Q: The target is an EfeO-type cupredoxin-like domain-containing protein from Pseudomonadota: MKKILFTILLVSLGISSKALAQKNQENNLNNEFTIQIKDHKFIPDKIEAKANQPLKLVIENLDNTIEEFESDDLKKEKLIGSGKKIILNIQPLKAGEYKFYGDFHQKTAQGKIIIK

The starting binder is a nanobody: EVQLVESGGGVVQPGGSLRLSCAASGFTFSSNRMYWYRQAAGIERELIASIGSDGSEFYVDSVKGRFTISRDNSENTMYLQMNSLRAEDTGLYYCAKRKPSSGIRDDGGVANSYWGQGTLVTVSS

The two are predicted to dock like this:
Amino acid sequence: MKKILFTILLVSLGISSKALAQKNQENNLNNEFTIQIKDHKFIPDKIEAKANQPLKLVIENLDNTIEEFESDDLKKEKLIGSGKKIILNIQPLKAGEYKFYGDFHQKTAQGKIIIK
Amino acid sequence: EVQLVESGGGVVQPGGSLRLSCAASGFTFSSNRMYWYRQAAGIERELIASIGSDGSEFYVDSVKGRFTISRDNSENTMYLQMNSLRAEDTGLYYCAKRKPSSGIRDDGGVANSYWGQGTLVTVSS
């Protein structure tokens, strides 16, 4: 039973929000998270991560338009082409709230990282 | 005040080359990401390339491998070297700089940018 459950969680390949939530649950132990851009939104739009250790974000743009992960709080400004993925390695952060947005679709592409 | 002045546009044959320049003033050029957009007739402006303050380069797929973005921080100037030009590259080319953080907009960065006047590139036989 444990090996079967572990294997099912590791082989989750879907792009659905259920598959993304499972992947993020599995990667939370390593302070690693995947964010998808779809319909001009960040999914998930809220991430809870651990303080004082490195943070890794994998950002996948599933839209047919360019987007940008932008955060004044994180001092990050990275473009992601249609259908492309980027990896952000963020140095350890103190506890707090760190906002981000998509510069190309600011109304809908909003999110935050809660560091505890 | 922010000023951006594009130059270097012209008429070329398919397969030809042009080098565009964007002279910038009124802000700390070396600390800002800069953008090249183009606008074909009847179409909204589209991002084609960008260069970060760290020199990191971004290209859309349609120009990757043919266009090269660069910057000279001592001259406050950004460049776009355009090689292997095609008829579909015809359009008005703009350089842009993002404004400081502003209200929420959903326009692909257009209202959230300072713009130059544009320089016209025509690719025709």

Where is the site?

A: Numbering sequentially along each chain, it spans target strands bearing Glu68, Glu70, Glu77, Lys78, Leu79 and Tyr101, and a loop from Asp103 to Lys107. The starting nanobody cannot be placed there reliably. All structures and binding outcomes here are computed, not measured.

Q: Is changing the binder's isoleucine 104 to valine and arginine 105 to isoleucine likely to hurt the interaction?

A: No, predicted binding stays about the same. Neither new CDR3 residue holds a steady contact with the target. The starting design remains the parent, the best design so far, on which each trial builds.

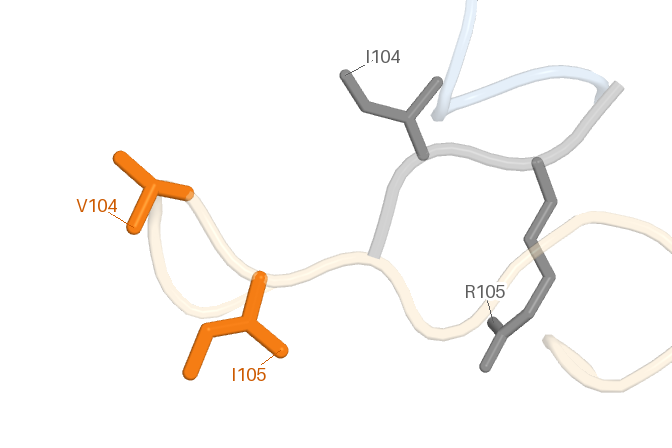
Isoleucine 104 to valine and arginine 105 to isoleucine, with the parent overlaid on the new pose; old side chains are gray, new ones orange, and target residues, when near enough to draw, blue. In every panel, a dashed line is a polar contact in that particular model; the discussion ignores those that don't recur across predictions.

Q: Would a variant with phenylalanine 58 to methionine, glycine 103 to threonine and glycine 108 to phenylalanine be preferred?

A: No, the parent is predicted to bind better. These CDR2 and CDR3 replacements leave the pose uncertain, so no contact explains the decline.

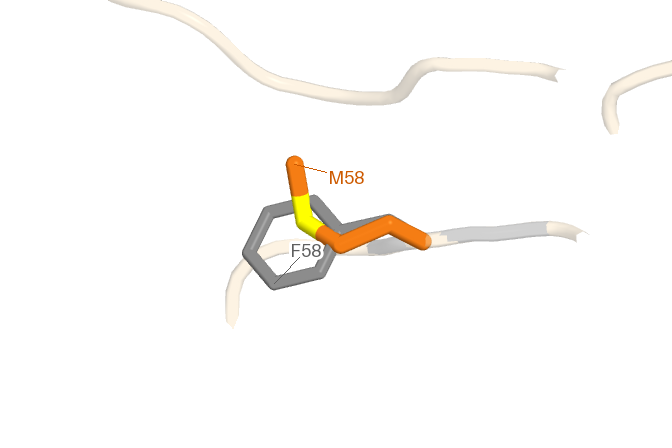
Phenylalanine 58 to methionine, with the parent overlaid on the new pose.

Q: Does aspartate 54 to proline, in CDR2, impair binding?

A: No, modelled binding is about level. Removing the charge and stiffening the backbone leaves the placement unresolved, and the parent stays.

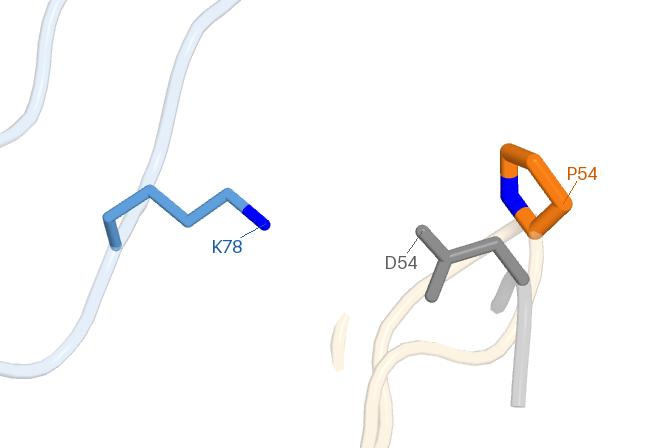
Aspartate 54 to proline, with target Lys78.

Q: True or false: phenylalanine 58 to serine, arginine 105 to glutamate and glycine 109 to lysine would favor binding.

A: False; they are expected to disfavor it. CDR2 loses a ring and CDR3's charges change, but without a dependable pose the cause is unclear.

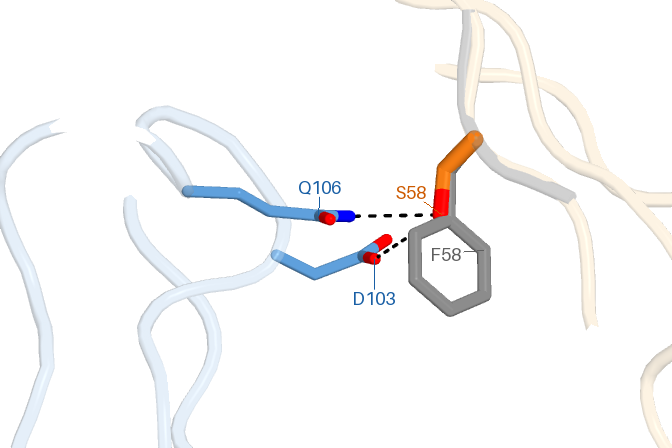
Phenylalanine 58 to serine, overlaid in the new pose, with target Asp103 and Gln106.

Q: Is binding better after tyrosine 35 to lysine and arginine 98 to asparagine, or not?

A: It's predicted to be worse. The replacements sit in CDR1 and CDR3 respectively, and the complex is too uncertain to blame either.

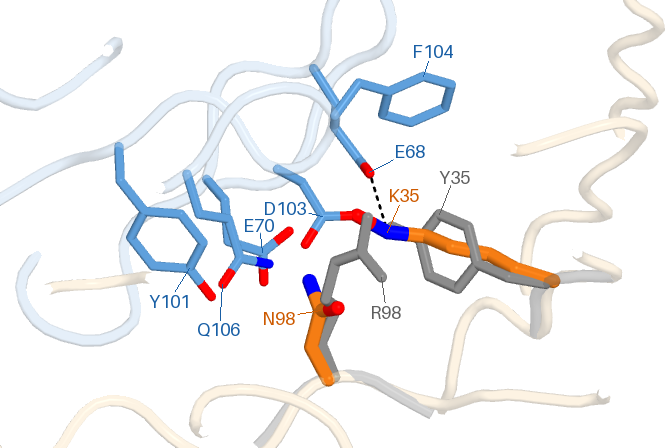
Tyrosine 35 to lysine and arginine 98 to asparagine, overlaid in the new pose, with target Glu68, Glu70, Asp103 and Phe104.

Q: Tell me whether tyrosine 35 to asparagine, arginine 98 to glutamine and arginine 105 to histidine affect binding.

A: They seem to: computed binding weakens. Again the binder gives up a ring and positive charge, though there are no trustworthy contacts to interpret.

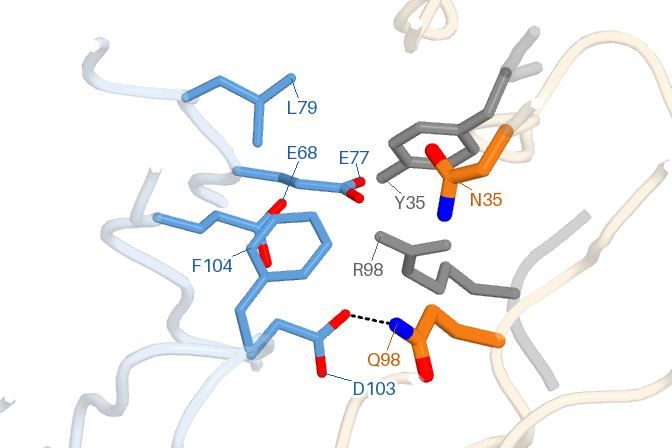
Arginine 98 to glutamine and tyrosine 35 to asparagine, with target Glu68, Glu77, Leu79 and Asp103.

Q: Is serine 101 to arginine likely to hurt?

A: No, it is predicted to help. A defined pose emerges, with CDR3's Arg101 lying against target Tyr101. Arginine's long chain and flat, charged tip suit an aromatic face, probably one that serine cannot reach. This becomes the parent.

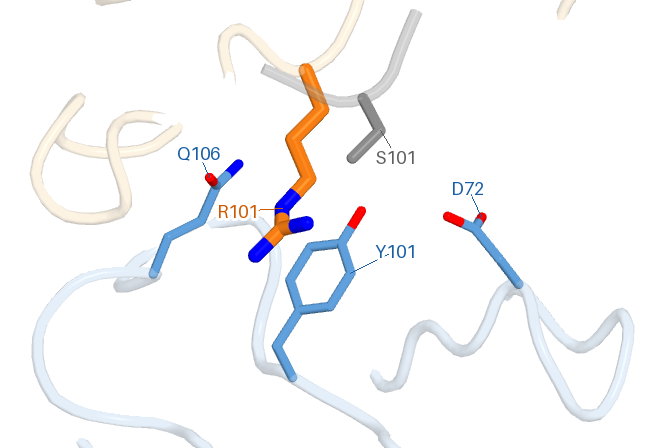
Serine 101 to arginine, with target Asp72, Tyr101 and Gln106.

Q: Would serine 50 to lysine with arginine 105 to tyrosine be preferred over that parent?

A: No, the parent's predicted binding is far better. There, CDR2's Ser50 grazes target Leu79, and binder Arg105 shares a backbone hydrogen bond with target Lys107. The variant has no settled pose. A long, charged lysine may fit poorly beside leucine, but this trial doesn't separate the replacements.

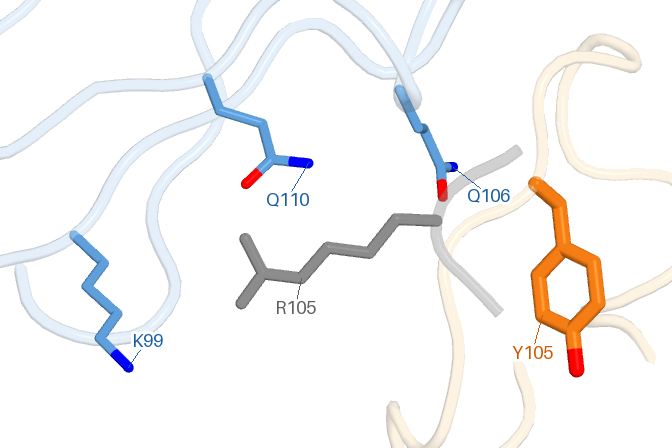
Arginine 105 to tyrosine, with target Lys99, Gln106 and Gln110.

Q: Do tyrosine 35 to glycine and arginine 105 to methionine impair binding?

A: Yes, severely, in the prediction. The parent's Tyr35 brushes target Glu68, Glu77, Leu79 and Phe104, whereas the variant cannot be reliably placed. Glycine may leave a hollow there, although losing the binder's Arg105 could also matter.

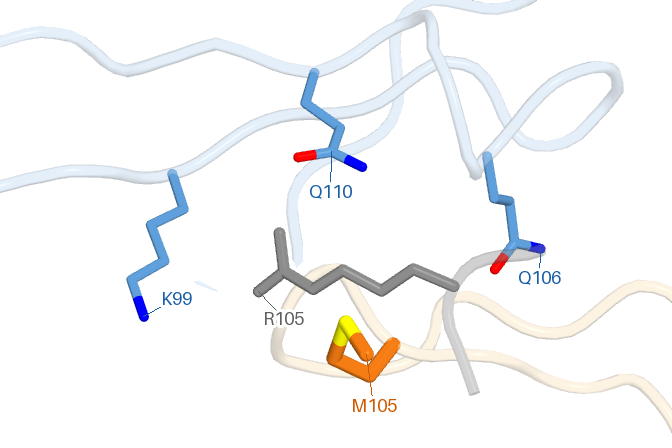
Arginine 105 to methionine, with target Lys99, Gln106 and Gln110.

Q: True or false: aspartate 106 to valine and glycine 109 to proline would favor binding.

A: True, as modelled. Binder Asp106 rests against target Lys107, while Val106 hydrogen-bonds through its backbone to target Gln106. Pro109 gives up glycine's faint contacts with target Asp103 and Phe104. Nearby, binder Arg105 gains packing against target Lys107, and binder Asp107 meets target His105 and bonds to the Gln106 backbone. Valine and proline both restrict backbone motion, so together they may shape CDR3 to fit this loop. Both carry forward.

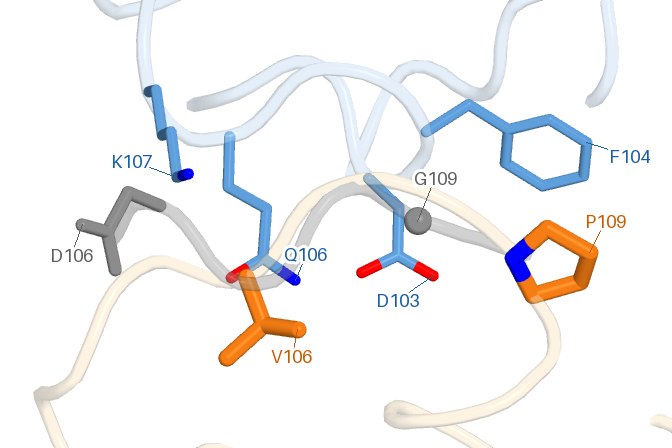
Aspartate 106 to valine and glycine 109 to proline, with target Asp103, Phe104, Gln106 and Lys107.

Q: Is binding better after arginine 98 to histidine, arginine 105 to glutamate and aspartate 107 to tryptophan?

A: No, it's predicted to be far worse. In the parent, Arg98 forms a salt bridge with target Asp103, Arg105 lies along target Gln106, Lys107 and Gln110, and Asp107 hydrogen-bonds to the target loop's backbone. The variant's pose is uncertain. Mostly neutral histidine and bulky tryptophan probably cannot supply those polar bonds, though no single replacement can be blamed.

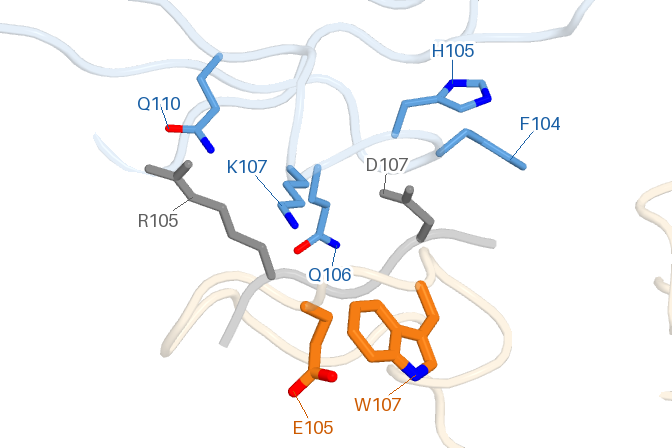
Aspartate 107 to tryptophan and arginine 105 to glutamate, with target His105, Gln106, Lys107 and Gln110.

Q: Tell me whether arginine 98 to lysine affects binding.

A: It seems to: predicted binding improves. Lysine keeps the salt bridge to target Asp103, adds one to Glu68, and nestles against Asp103 and Phe104. Binder Tyr35 also gains a hydrogen bond to target Glu77. The charge is unchanged, so lysine's compact tip probably fits better among these acids. This is the new parent.

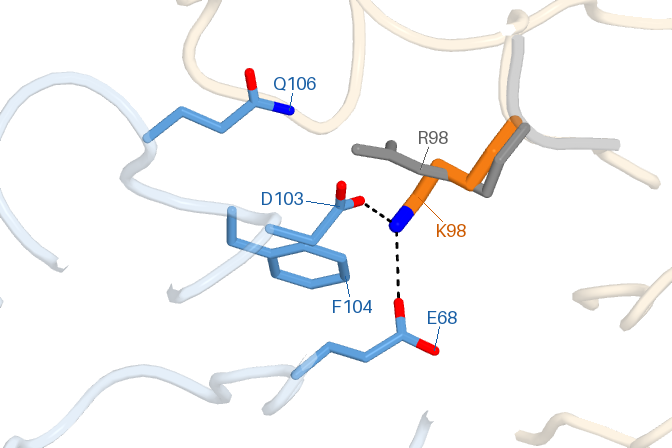
Arginine 98 to lysine, with target Glu68, Asp103, Phe104 and Gln106.

Q: Could you let me know whether glycine 108 to serine is likely to hurt?

A: Yes, it is expected to hurt badly. CDR3's Gly108 bonds backbone to backbone with target Phe104, while serine makes no lasting contact. Binder Tyr35 and Leu47 leave target Leu79, and binder Arg105 trades target Lys107 for a salt bridge with Asp103. Even a small side chain apparently shifts the interface, and the new contacts don't compensate.

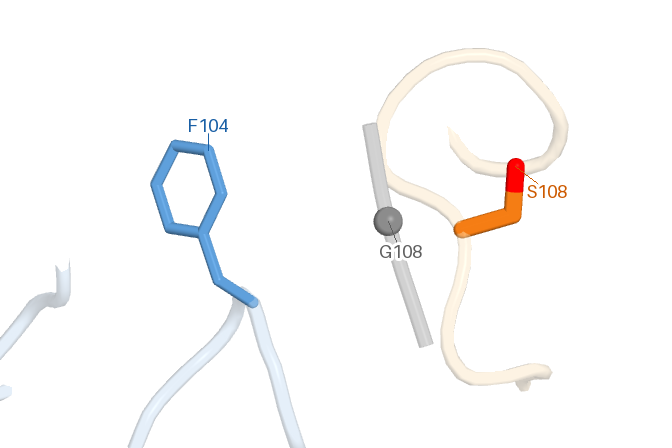
Glycine 108 to serine, with target Phe104.

Q: Would glycine 108 to phenylalanine be preferred over the parent?

A: No, the parent binds better in the prediction. Phenylalanine contacts target Asp103 and Phe104, but its backbone bond moves from Phe104 to Asp103. Binder Tyr35 again leaves target Leu79, and binder Asp107 loses its packing against target Lys107. The ring's added contacts may explain why it costs less than serine, but glycine seems to seat the loop best.

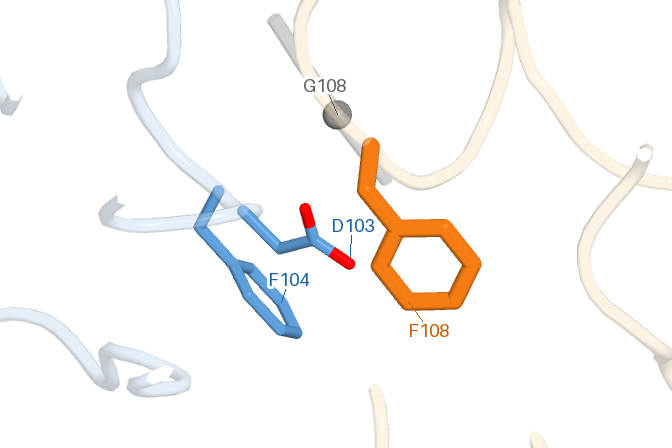
Glycine 108 to phenylalanine, with target Asp103 and Phe104.

Q: Do serine 30 to glycine, serine 56 to aspartate and arginine 105 to proline impair binding?

A: No, they improve computed binding. Where CDR2's Ser56 only skims target Lys78, aspartate forms a salt bridge. Binder Pro105 keeps arginine's packing against target Gln106 and Lys107 but not Gln110, and CDR1's position 30 stays off the interface. The charge pair is a plausible contributor, though it isn't tested alone. All three enter the parent.

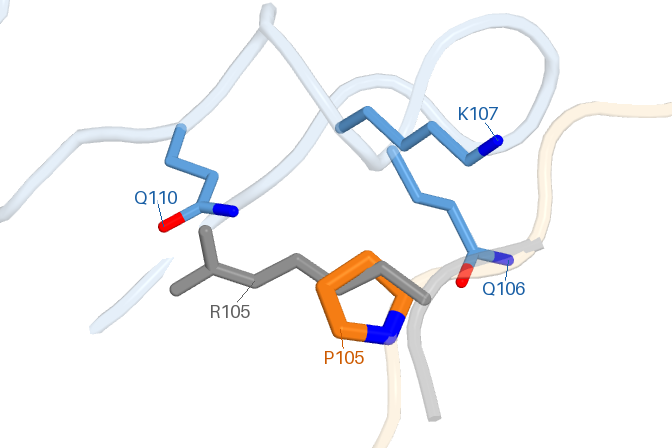
Arginine 105 to proline, with target Gln106, Lys107 and Gln110.

Q: True or false: serine 102 to threonine and proline 105 to leucine would favor binding.

A: False; predicted binding is essentially unaffected. Leucine covers target Gln106 and Lys107 as proline does, and binder position 102 has no stable contact either way. Binder Arg101 gains a hydrogen bond to target Tyr101, while binder Asn112 loses one to the target's Asp103 backbone. The parent stays.

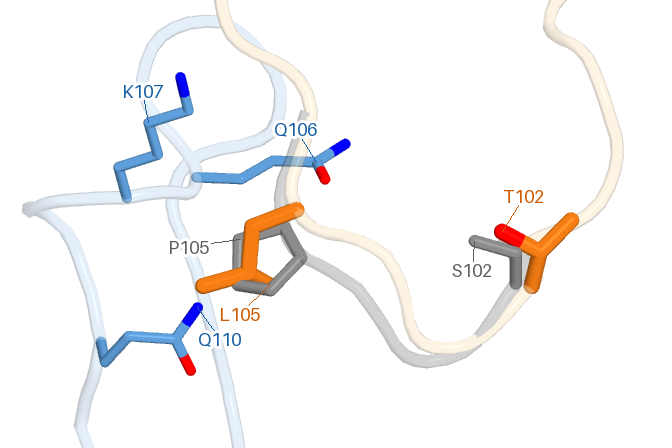
Proline 105 to leucine and serine 102 to threonine, with target Gln106, Lys107 and Gln110.

Q: Is binding better after glycine 30 to serine, or not?

A: Not better; about unchanged, as modelled. Neither residue steadily engages the target, and glycine stays. This reversal suggests that the earlier gain comes from the binder's Asp56, Pro105 or both.

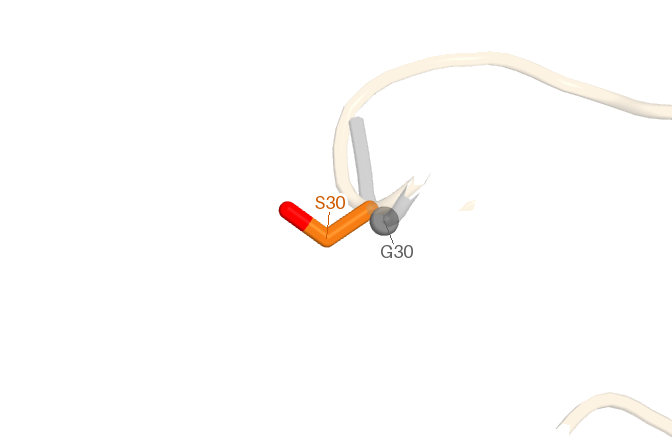
Glycine 30 to serine, with no target residue near enough to draw.

Q: Tell me whether valine 110 to glycine affects binding.

A: It doesn't appear to in the prediction. Neither residue makes a consistent contact from this CDR3 position. Binder Asp54 pairs with target Lys78 and binder Pro109 meets target Phe104, while binder Asn112 loses its hydrogen bond. These shifts bring no net benefit, so valine stays.

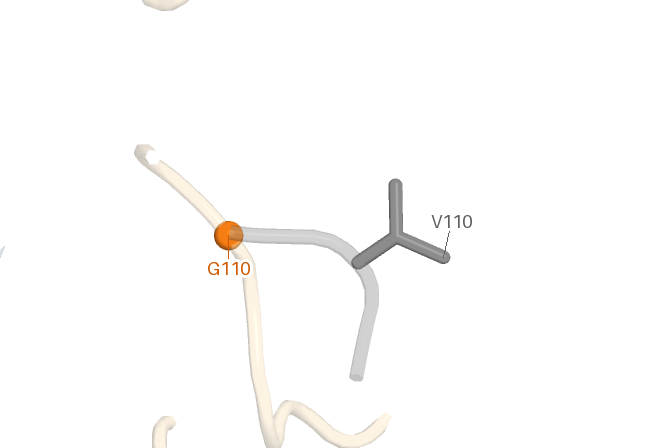
Valine 110 to glycine, with the parent overlaid on the new pose.

Q: Which design comes out best overall?

A: The one carrying Gly30, Asp56, Lys98, Arg101, Pro105, Val106 and Pro109. It has a confidently modelled interface and is predicted to bind far better than the start.

Its sequence is: EVQLVESGGGVVQPGGSLRLSCAASGFTFGSNRMYWYRQAAGIERELIASIGSDGDEFYVDSVKGRFTISRDNSENTMYLQMNSLRAEDTGLYYCAKKKPRSGIPVDGPVANSYWGQGTLVTVSS

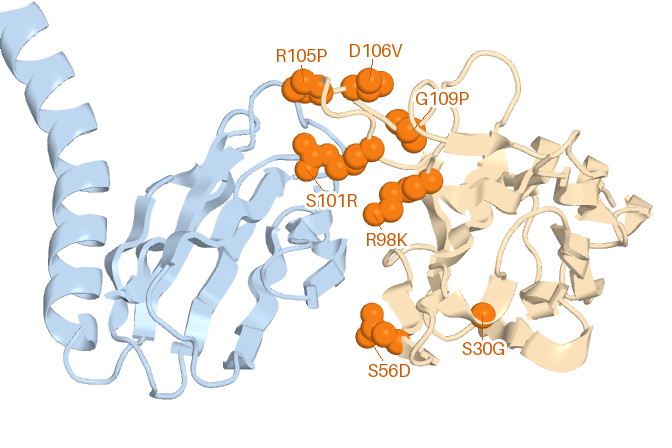
The whole complex, with the target pale blue, the binder pale orange and side chains that differ from the start as orange spheres.

Q: What does this target want from a binder?

A: The predictions favor matched charges: lysine at binder position 98 among target Glu68, Glu70, Glu77 and Asp103, and aspartates at binder positions 56 and 61 opposite target Lys78 and Lys84. They favor arginine at binder position 101 against target Tyr101. Binder Leu47 and Phe58 supply hydrophobic cover for target Ile66 and Leu79, and binder Tyr35 hydrogen-bonds to target Glu68 in this design.

Along the target's Asp103 to Lys107 loop, they favor a close-fitting CDR3: proline or leucine at 105, Val106 together with Pro109, and Asp107 and Gly108 bonding to the target's backbone. Binder positions 30, 102 and 110 tolerate the replacements tried. The predictions argue against adding a side chain at binder position 108 and, less certainly because those replacements come in groups, against giving up the binder's Tyr35, Phe58 or positive charge at 98.